The binder covered a largely hydrophobic surface on an aspartate/homoserine dehydrogenase NAD-binding domain-containing protein from Enterocloster clostridioformis. There, a helix rich in aliphatic side chains lay beside a β-sheet with an open edge, and charged residues lined the rim.

Target sequence: MIIIGCGVLGSIIADGINDKLVKHYKISAVYDRQQFQAEKLAERLGVKRALSLEEIIAYKPAYVIEAASKEVVESMACDILKAGIDMIILSVGHWRMAD

Starting minibinder, 81 residues: MTRRERVAPAFQVMNDNGIGYMARPGEPPQPIDPERLTEEEVRLYLQIYLVILDAMALDPSKMTPAFRAARERIKAELARL

Folding the sequences together gives this model.
Amino acid sequence: MIIIGCGVLGSIIADGINDKLVKHYKISAVYDRQQFQAEKLAERLGVKRALSLEEIIAYKPAYVIEAASKEVVESMACDILKAGIDMIILSVGHWRMAD
Amino acid sequence: MTRRERVAPAFQVMNDNGIGYMARPGEPPQPIDPERLTEEEVRLYLQIYLVILDAMALDPSKMTPAFRAARERIKAELARL
């Protein structure tokens, strides 16, 4: 799976998945338009960065987890879904901790 | 009682608070219904939700009785695996 969003929520989700889900799911890459944020998380987890939407799609992940923002969902989700990839979208609610 | 039936109240709490959508190719995004998920997907969401709820537990002001109940229900179900 690939994580979009390397801020507070994305980091929490990535650490939890990497700790608890490694035998069923593996984080293949992380993405953030703020490259520094993606670089920091990728280095901490020992995974790669996806550098573009095209590269995310090329990974052919079973899921893309979105933990960034509504604007990111609006700009990227359609292309990911058209590529046949399921999405877990975490940022559209009113959950204040994710903000 | 099935796993889906046991965890449905926790999914409802998360849905009521706007936490998490499933988006699939060719379908509109929708609130998560555990009856429409595979067993692997139910496990995946339970683990993701527990990660979120554990982070919330660090701030008692965010941990409502409903979230606390959901957290305990998810923990119990994951322990059955």

In the starting design, binder Tyr21 and Ala23 paired with the sheet edge through backbone hydrogen bonds to target Ile89 and Met87, while the binder's second helix lay across the adjoining hydrophobic patch. All structures and outcomes described here came from computational prediction, and none was measured. Each design was made from the best design so far, and every changed residue belongs to the binder.

## Design 1

Met22 to Val, in the strand, was combined with Ile48 to Phe, in the second helix. Met22 had grazed target Tyr63, Met87 and Ile88, and Ile48 had rested against target Ile88. The variant was predicted to be a weaker binder than the start. No reliable pose emerged, so contacts could not explain the loss or assign it to either change.

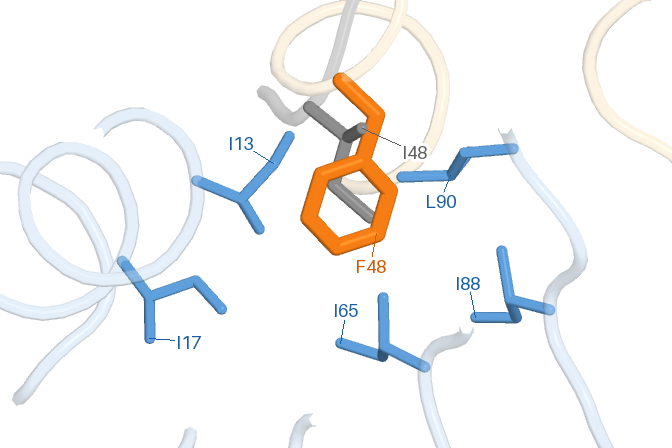
Ile48 to Phe, with the old side chain in gray, the new one in orange, and target Ile13, Ile17, Ile65, Ile88 and Leu90 in blue. Throughout, dashed lines are the polar contacts of just the one model drawn; some don't hold up in repeat predictions, and the text doesn't count them.

## Design 2

Gln47 to Ile and Val51 to Phe altered the second helix, where Gln47 had met target Leu21 and Val51 had met target Ile12, Ile13 and Gly16. The variant was expected to show binding on par with the start. Ile47 added target Lys20, but Phe51 lost target Ile13, and binder Asp54 lost its salt bridge to target Lys20. Gains and losses may have cancelled.

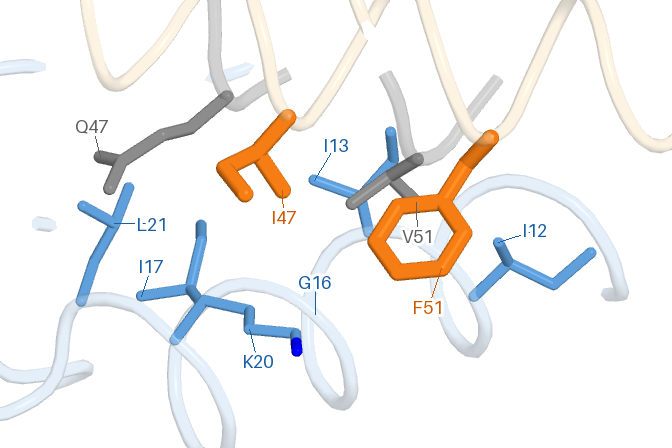
Val51 to Phe and Gln47 to Ile, with target Ile12, Gly16, Lys20 and Leu21.

## Design 3

Glu41 to Lys was paired with Leu50 to Met. Glu41 had hydrogen-bonded to target Tyr63, close to the like charge of target Asp86, whereas Leu50 had no lasting contact. Following these changes, the binder was predicted to bind as strongly as before. Lys41 formed a salt bridge with target Asp86, but the pose shifted, and losing the strand pairing and binder Arg24's salt bridge plausibly offset that gain.

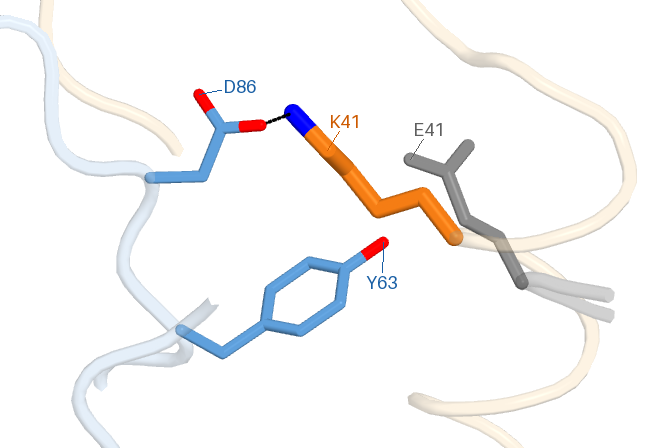
Glu41 to Lys, with target Tyr63 and Asp86.

## Design 4

Lys62 to Ala, in a loop, and Phe67 to Val, in the third helix, replaced residues with no consistent target contact. In modelled binding, this variant was no different from the start, which remained the best design so far. Neither new residue engaged the target, which probably explains the tolerance.

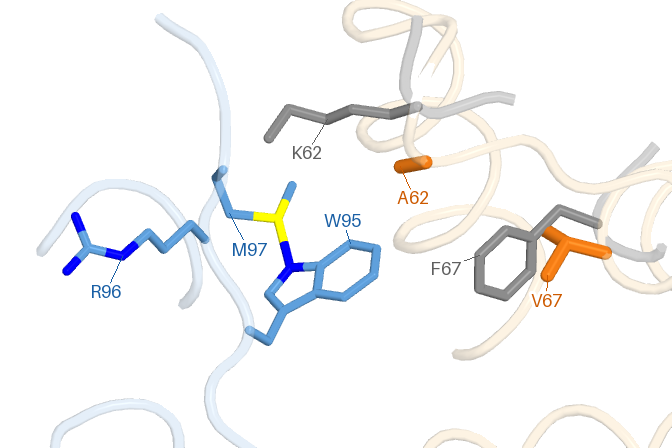
Lys62 to Ala and Phe67 to Val, with target Trp95, Arg96 and Met97.

## Design 5

Glu40 to Ala and Val51 to Asp both fell in the second helix. Glu40 had brushed target Tyr25, and Val51 had lain against target Ile12, Ile13 and Gly16. The variant was expected to show stronger binding than the start, and both changes were carried forward. Ala40 made a backbone hydrogen bond to target Tyr25, while Asp51 only skimmed the target helix. Binder Leu44 and Ile48 reached target Ile17 and Ile13, respectively, although binder Arg24 and Asp54 lost their salt bridges. The helix may have seated better, but neither change could be credited alone.

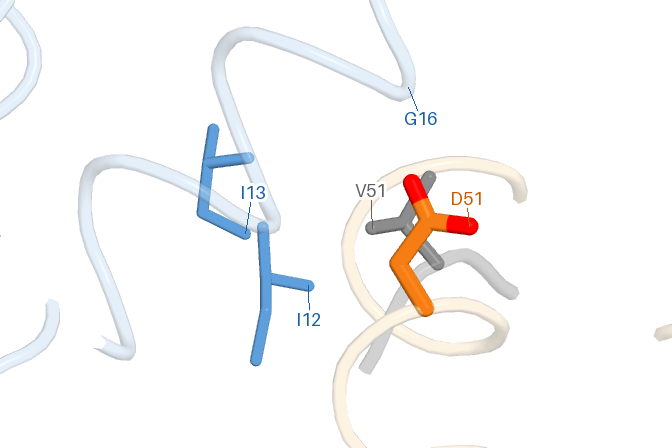
Val51 to Asp, with target Ile12, Ile13 and Gly16.

## Design 6

Ala40 to Leu enlarged the residue whose backbone bonded to target Tyr25. After this change, the binder was predicted to hold the target as strongly as before, and Ala40 stayed. Leu40 kept the bond and added contact with target His24 and Tyr25, suggesting that extra nonpolar bulk at this rim offered little.

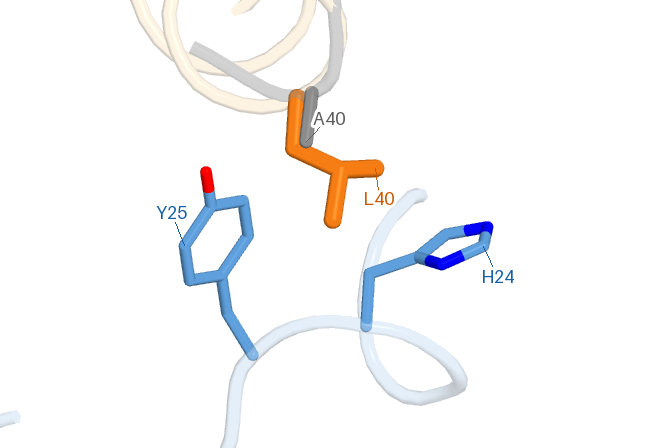
Ala40 to Leu, with target His24 and Tyr25.

## Design 7

Ala40 to Thr and Glu41 to Lys replaced the hydrogen-bond partners of target Tyr25 and Tyr63, respectively. The variant was modelled as a weaker binder than the best design so far. It could not be placed with confidence. β-Branched threonine suits helices poorly, but its effect could not be separated from that of the charge reversal.

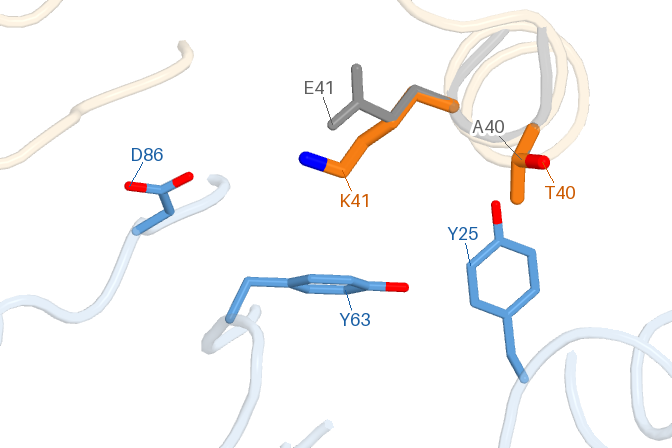
Glu41 to Lys and Ala40 to Thr, with target Tyr25, Tyr63 and Asp86.

## Design 8

Leu44 to His changed a helix residue lying among target Met1, Ile17 and Tyr25. The variant was expected to show far weaker binding than the best design so far. No dependable pose was obtained, but a polar imidazole ring would probably be a poor substitute for leucine in these nonpolar surroundings.

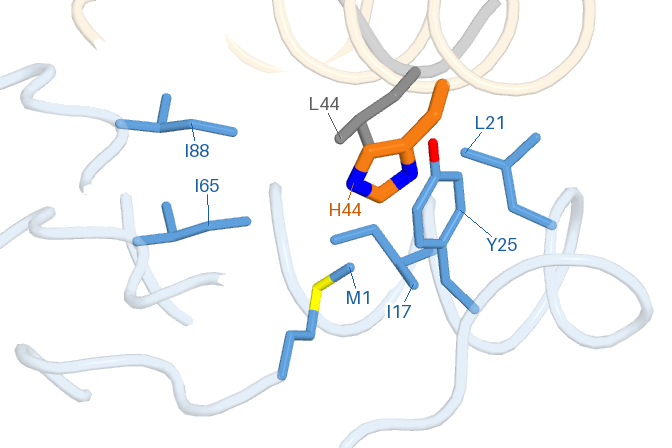
Leu44 to His, laid onto the earlier design's pose, with target Met1, Ile17, Tyr25 and Ile88.

## Design 9

Ile48 to Gly removed a side chain that had contacted target Ile13. Following this change, the binder was predicted to bind far more weakly. Its placement was uncertain. Glycine likely left a hydrophobic gap, and its backbone flexibility may also have loosened the helix.

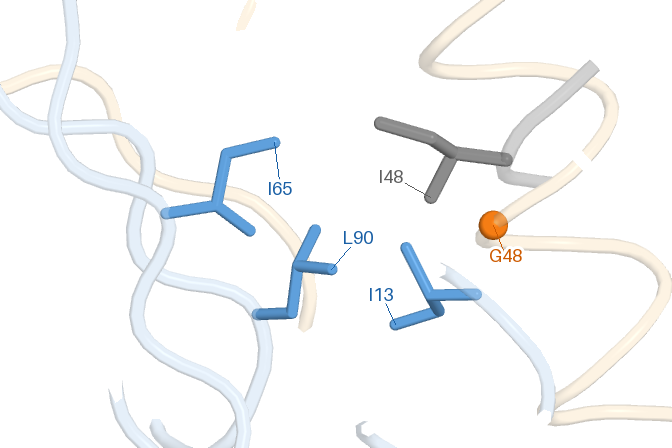
Ile48 to Gly, with target Ile13, Ile65 and Leu90.

## Design 10

Ile19 to Phe, in a loop, accompanied Ile48 to Leu. Ile19 had lightly touched target Gly93 and Trp95, and Ile48 had met target Ile13. The variant matched the best design so far in computed binding and was not kept. Phe19 grazed target Leu90, while Leu48 contacted target Ile13, Ile17 and Ile88. An aliphatic residue of the same size apparently served this patch adequately.

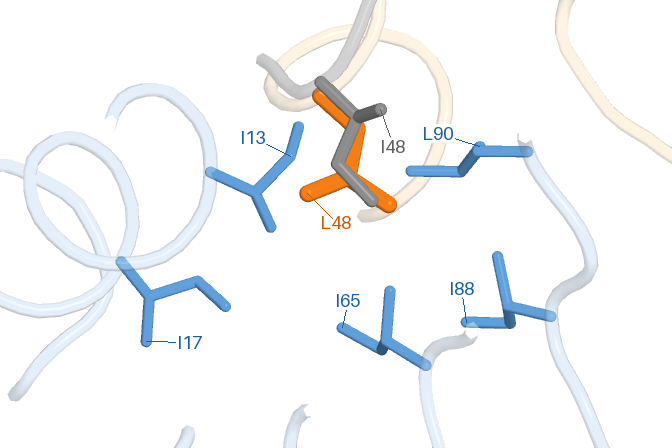
Ile48 to Leu, with target Ile13, Ile17 and Ile88.

## Design 11

Lys62 to Tyr changed a loop residue in marginal contact with target Arg96 and Met97. The variant was expected to show weaker binding than the best design so far. Tyr62 settled against target Trp95 and the pose shifted. Although binder Arg24 regained its salt bridge, accommodating the aromatic ring may have worsened the overall fit.

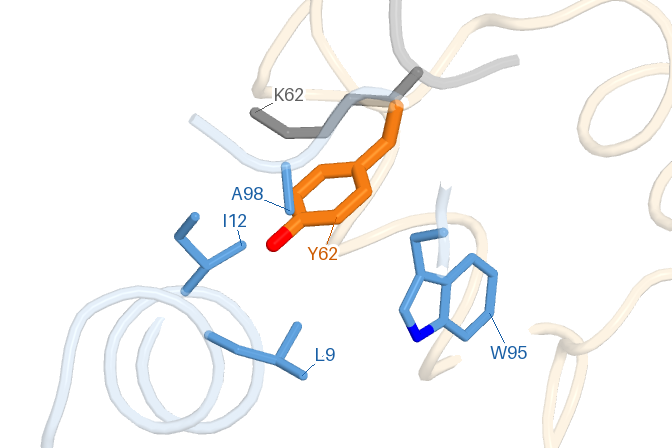
Lys62 to Tyr, with the old binder laid onto the new pose, and target Leu9, Ile12, Trp95 and Ala98.

## Design 12

Tyr45 to Val shortened a helix residue that had leaned on target Ile88. Following this change, the binder was predicted to bind far more strongly, and Val45 was carried forward. Valine itself scarcely reached target Ile88, but binder Met22 and Leu44 now packed there, and binder Arg24 recovered its salt bridge to target Asp86. The bulky tyrosine had perhaps kept its neighbours from closing onto the sheet.

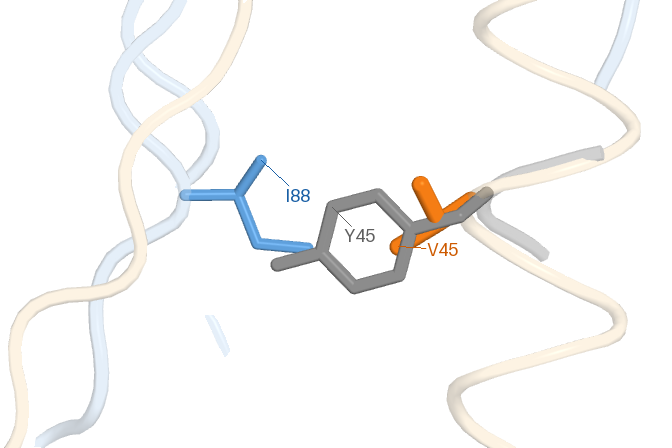
Tyr45 to Val, with target Ile88.

## Design 13

Arg43 to Ala truncated a helix residue lying against target Leu21 and His24. The variant was predicted to be a weaker binder than the best design so far. Ala43 kept only a faint contact with target Leu21, suggesting that arginine's long side chain had supplied useful packing at the rim.

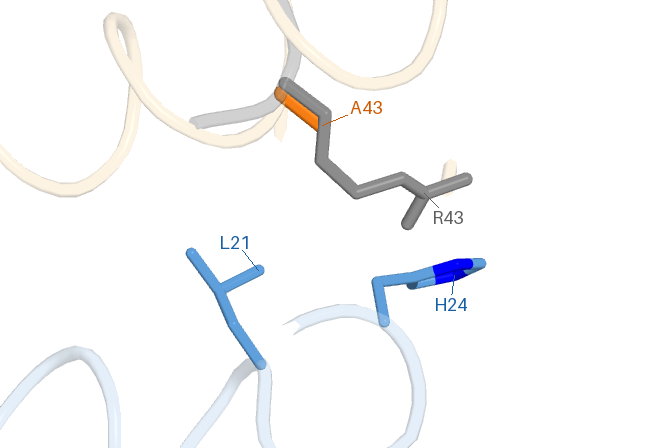
Arg43 to Ala, with target Leu21 and His24.

## Design 14

Arg24 to Met replaced the loop residue that both packed against target Asp86 and formed a salt bridge with it. The variant was expected to show much weaker binding than the best design so far. Met24 still touched the aspartate, and binder Leu44 lost target Ile88. Since a long neutral side chain did not suffice, the charge probably mattered.

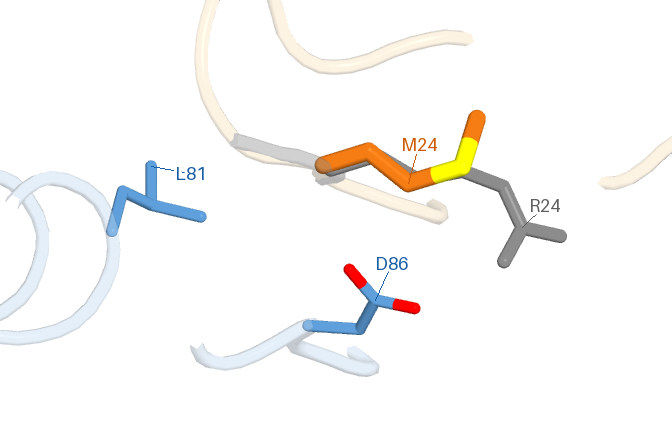
Arg24 to Met, with target Leu81 and Asp86.

## Design 15

Arg24 to Ile and Arg43 to His replaced, respectively, the partner of target Asp86 and the residue against target Leu21 and His24. With both changes, the binder was predicted to bind far more weakly. Ile24 made no salt bridge and hardly reached target Leu81 and Asp86, while His43 retained only target Leu21. Given the earlier single changes at these positions, both may have contributed.

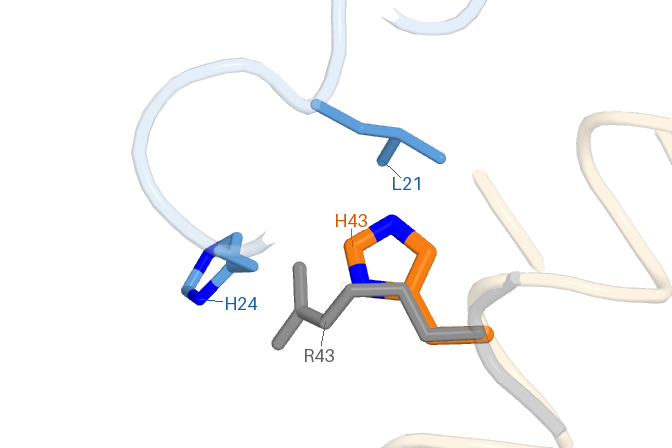
Arg43 to His, with target Leu21 and His24.

## Design 16

Ile32 to Pro altered a loop residue that only brushed target Ile88. The variant was modelled as a far weaker binder than the best design so far. Pro32 had no persistent target contact; binder Ile48 gained target Ile88, and binder Ile52 lost target Leu9. These differences hardly explained so large an effect, though proline may have distorted the loop.

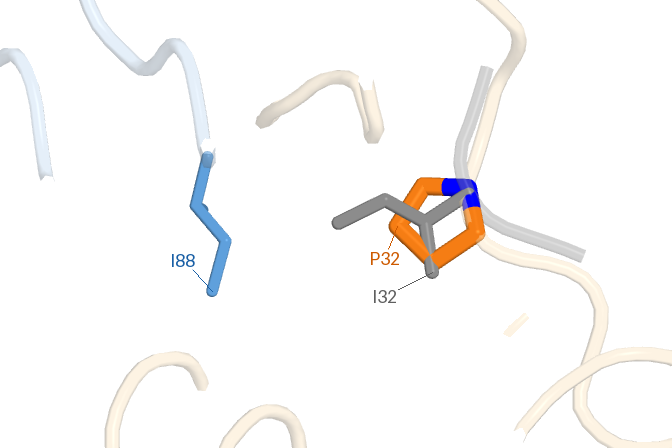
Ile32 to Pro, with target Ile88.

## Design 17

Ala40 to Ile was combined with Ile48 to Trp. Ala40 had bonded through its backbone to target Tyr25, and Ile48 had contacted target Ile13 and Leu90. The variant was expected to show far weaker binding than the best design so far. Trp48 additionally reached target Ile17, Ile65 and Ile88, but Ile40 lacked the hydrogen bond and binder Arg43 lost target Leu21. The indole may have wedged the helix outward, or β-branching at position 40 may have disturbed it.

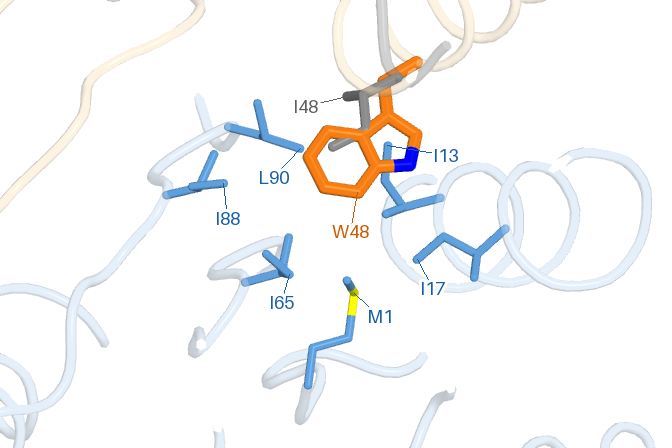
Ile48 to Trp, with target Ile13, Ile17, Ile65, Ile88 and Leu90.

## Design 18

Ala40 to Arg was paired with Lys62 to Arg. Ala40 had made its backbone bond to target Tyr25, while Lys62 by now had no stable contact. Following these changes, the binder was predicted to bind more strongly, and both were kept. Arg40 preserved that bond, lay against the tyrosine and hydrogen-bonded to the backbone of target His24. Arg62 bonded to the backbone of target Arg96, and new packing formed on target Trp95 and Met97. Long hydrogen-bond donors probably suited these exposed loops, although neither arginine was tested alone.

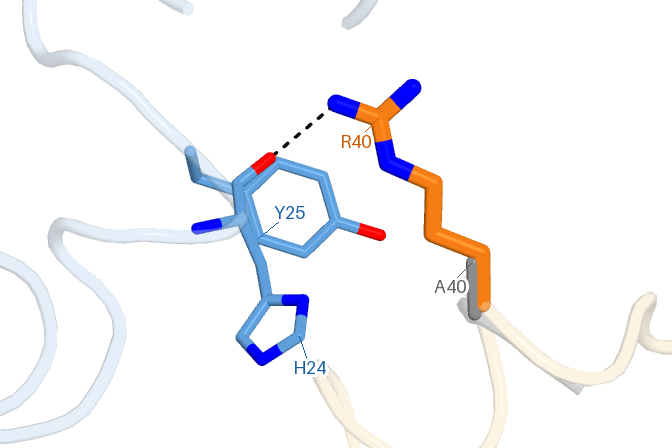
Ala40 to Arg, with target His24 and Tyr25.

## Design 19

Leu44 to Ile was combined with Ile52 to Asp. Leu44 had contacted target Met1, Ile17, Tyr25 and Ile88, and Ile52 had contacted target Leu9, Trp95 and Met97. The variant was predicted to be a much weaker binder than the best design so far. Ile44 met only target Tyr25 and Tyr63, and Asp52 only target Leu9. Altered branching, a charge on a hydrophobic patch, or both could have been responsible.

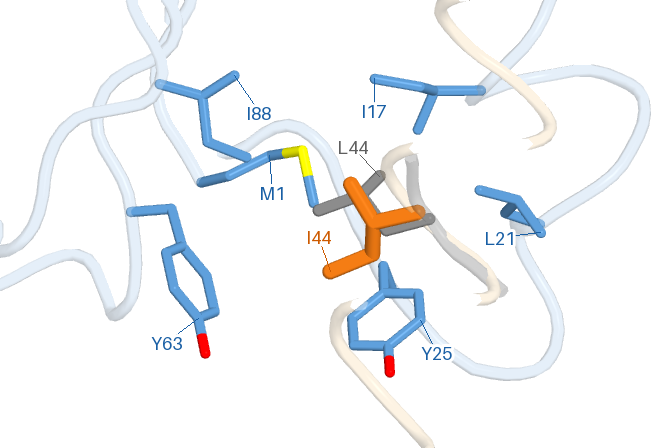
Leu44 to Ile, with target Met1, Ile17, Tyr25, Tyr63 and Ile88.

## The resulting interface

Design 18 was the best overall, with a confidently modelled interface and far stronger predicted binding than the start. Its net changes were Glu40 to Arg, Tyr45 to Val, Val51 to Asp and Lys62 to Arg.

Final sequence: MTRRERVAPAFQVMNDNGIGYMARPGEPPQPIDPERLTEREVRLVLQIYLDILDAMALDPSRMTPAFRAARERIKAELARL

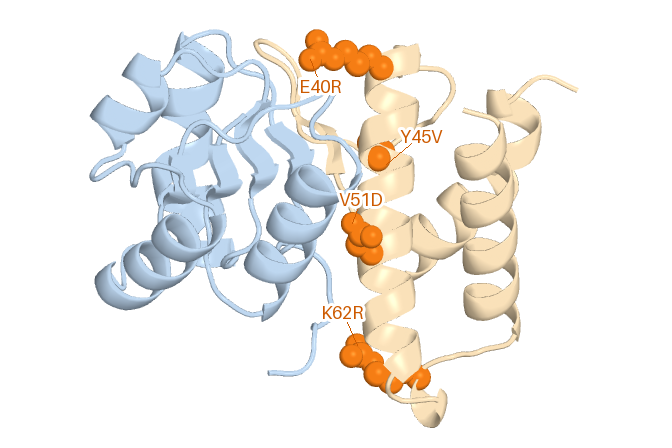
The final complex, with the target in pale blue, the binder in pale orange and side chains differing from the start as orange spheres.

Against this target, the predictions favored a strand pairing through binder Tyr21 and Ala23 with target Ile89 and Met87, followed by a positive charge at position 24 facing target Asp86. Along the helix, they favored medium-sized aliphatic residues on the hydrophobic patch: leucine at 44, isoleucine or leucine at 48, and probably isoleucine at 52, with a compact valine at 45. At the rim they favored arginine at 43 and, jointly, at 40 and 62, where it could reach the target's backbone. Binder Asp51 ultimately formed a salt bridge with target Lys20, although its own contribution was never isolated.

The predictions disfavored neutral replacements at binder position 24, proline at 32, truncation at 43, histidine at 44, tyrosine at 45 or 62, and glycine at 48. Aromatic residues at 48 also fared poorly, though they were tried only alongside other changes.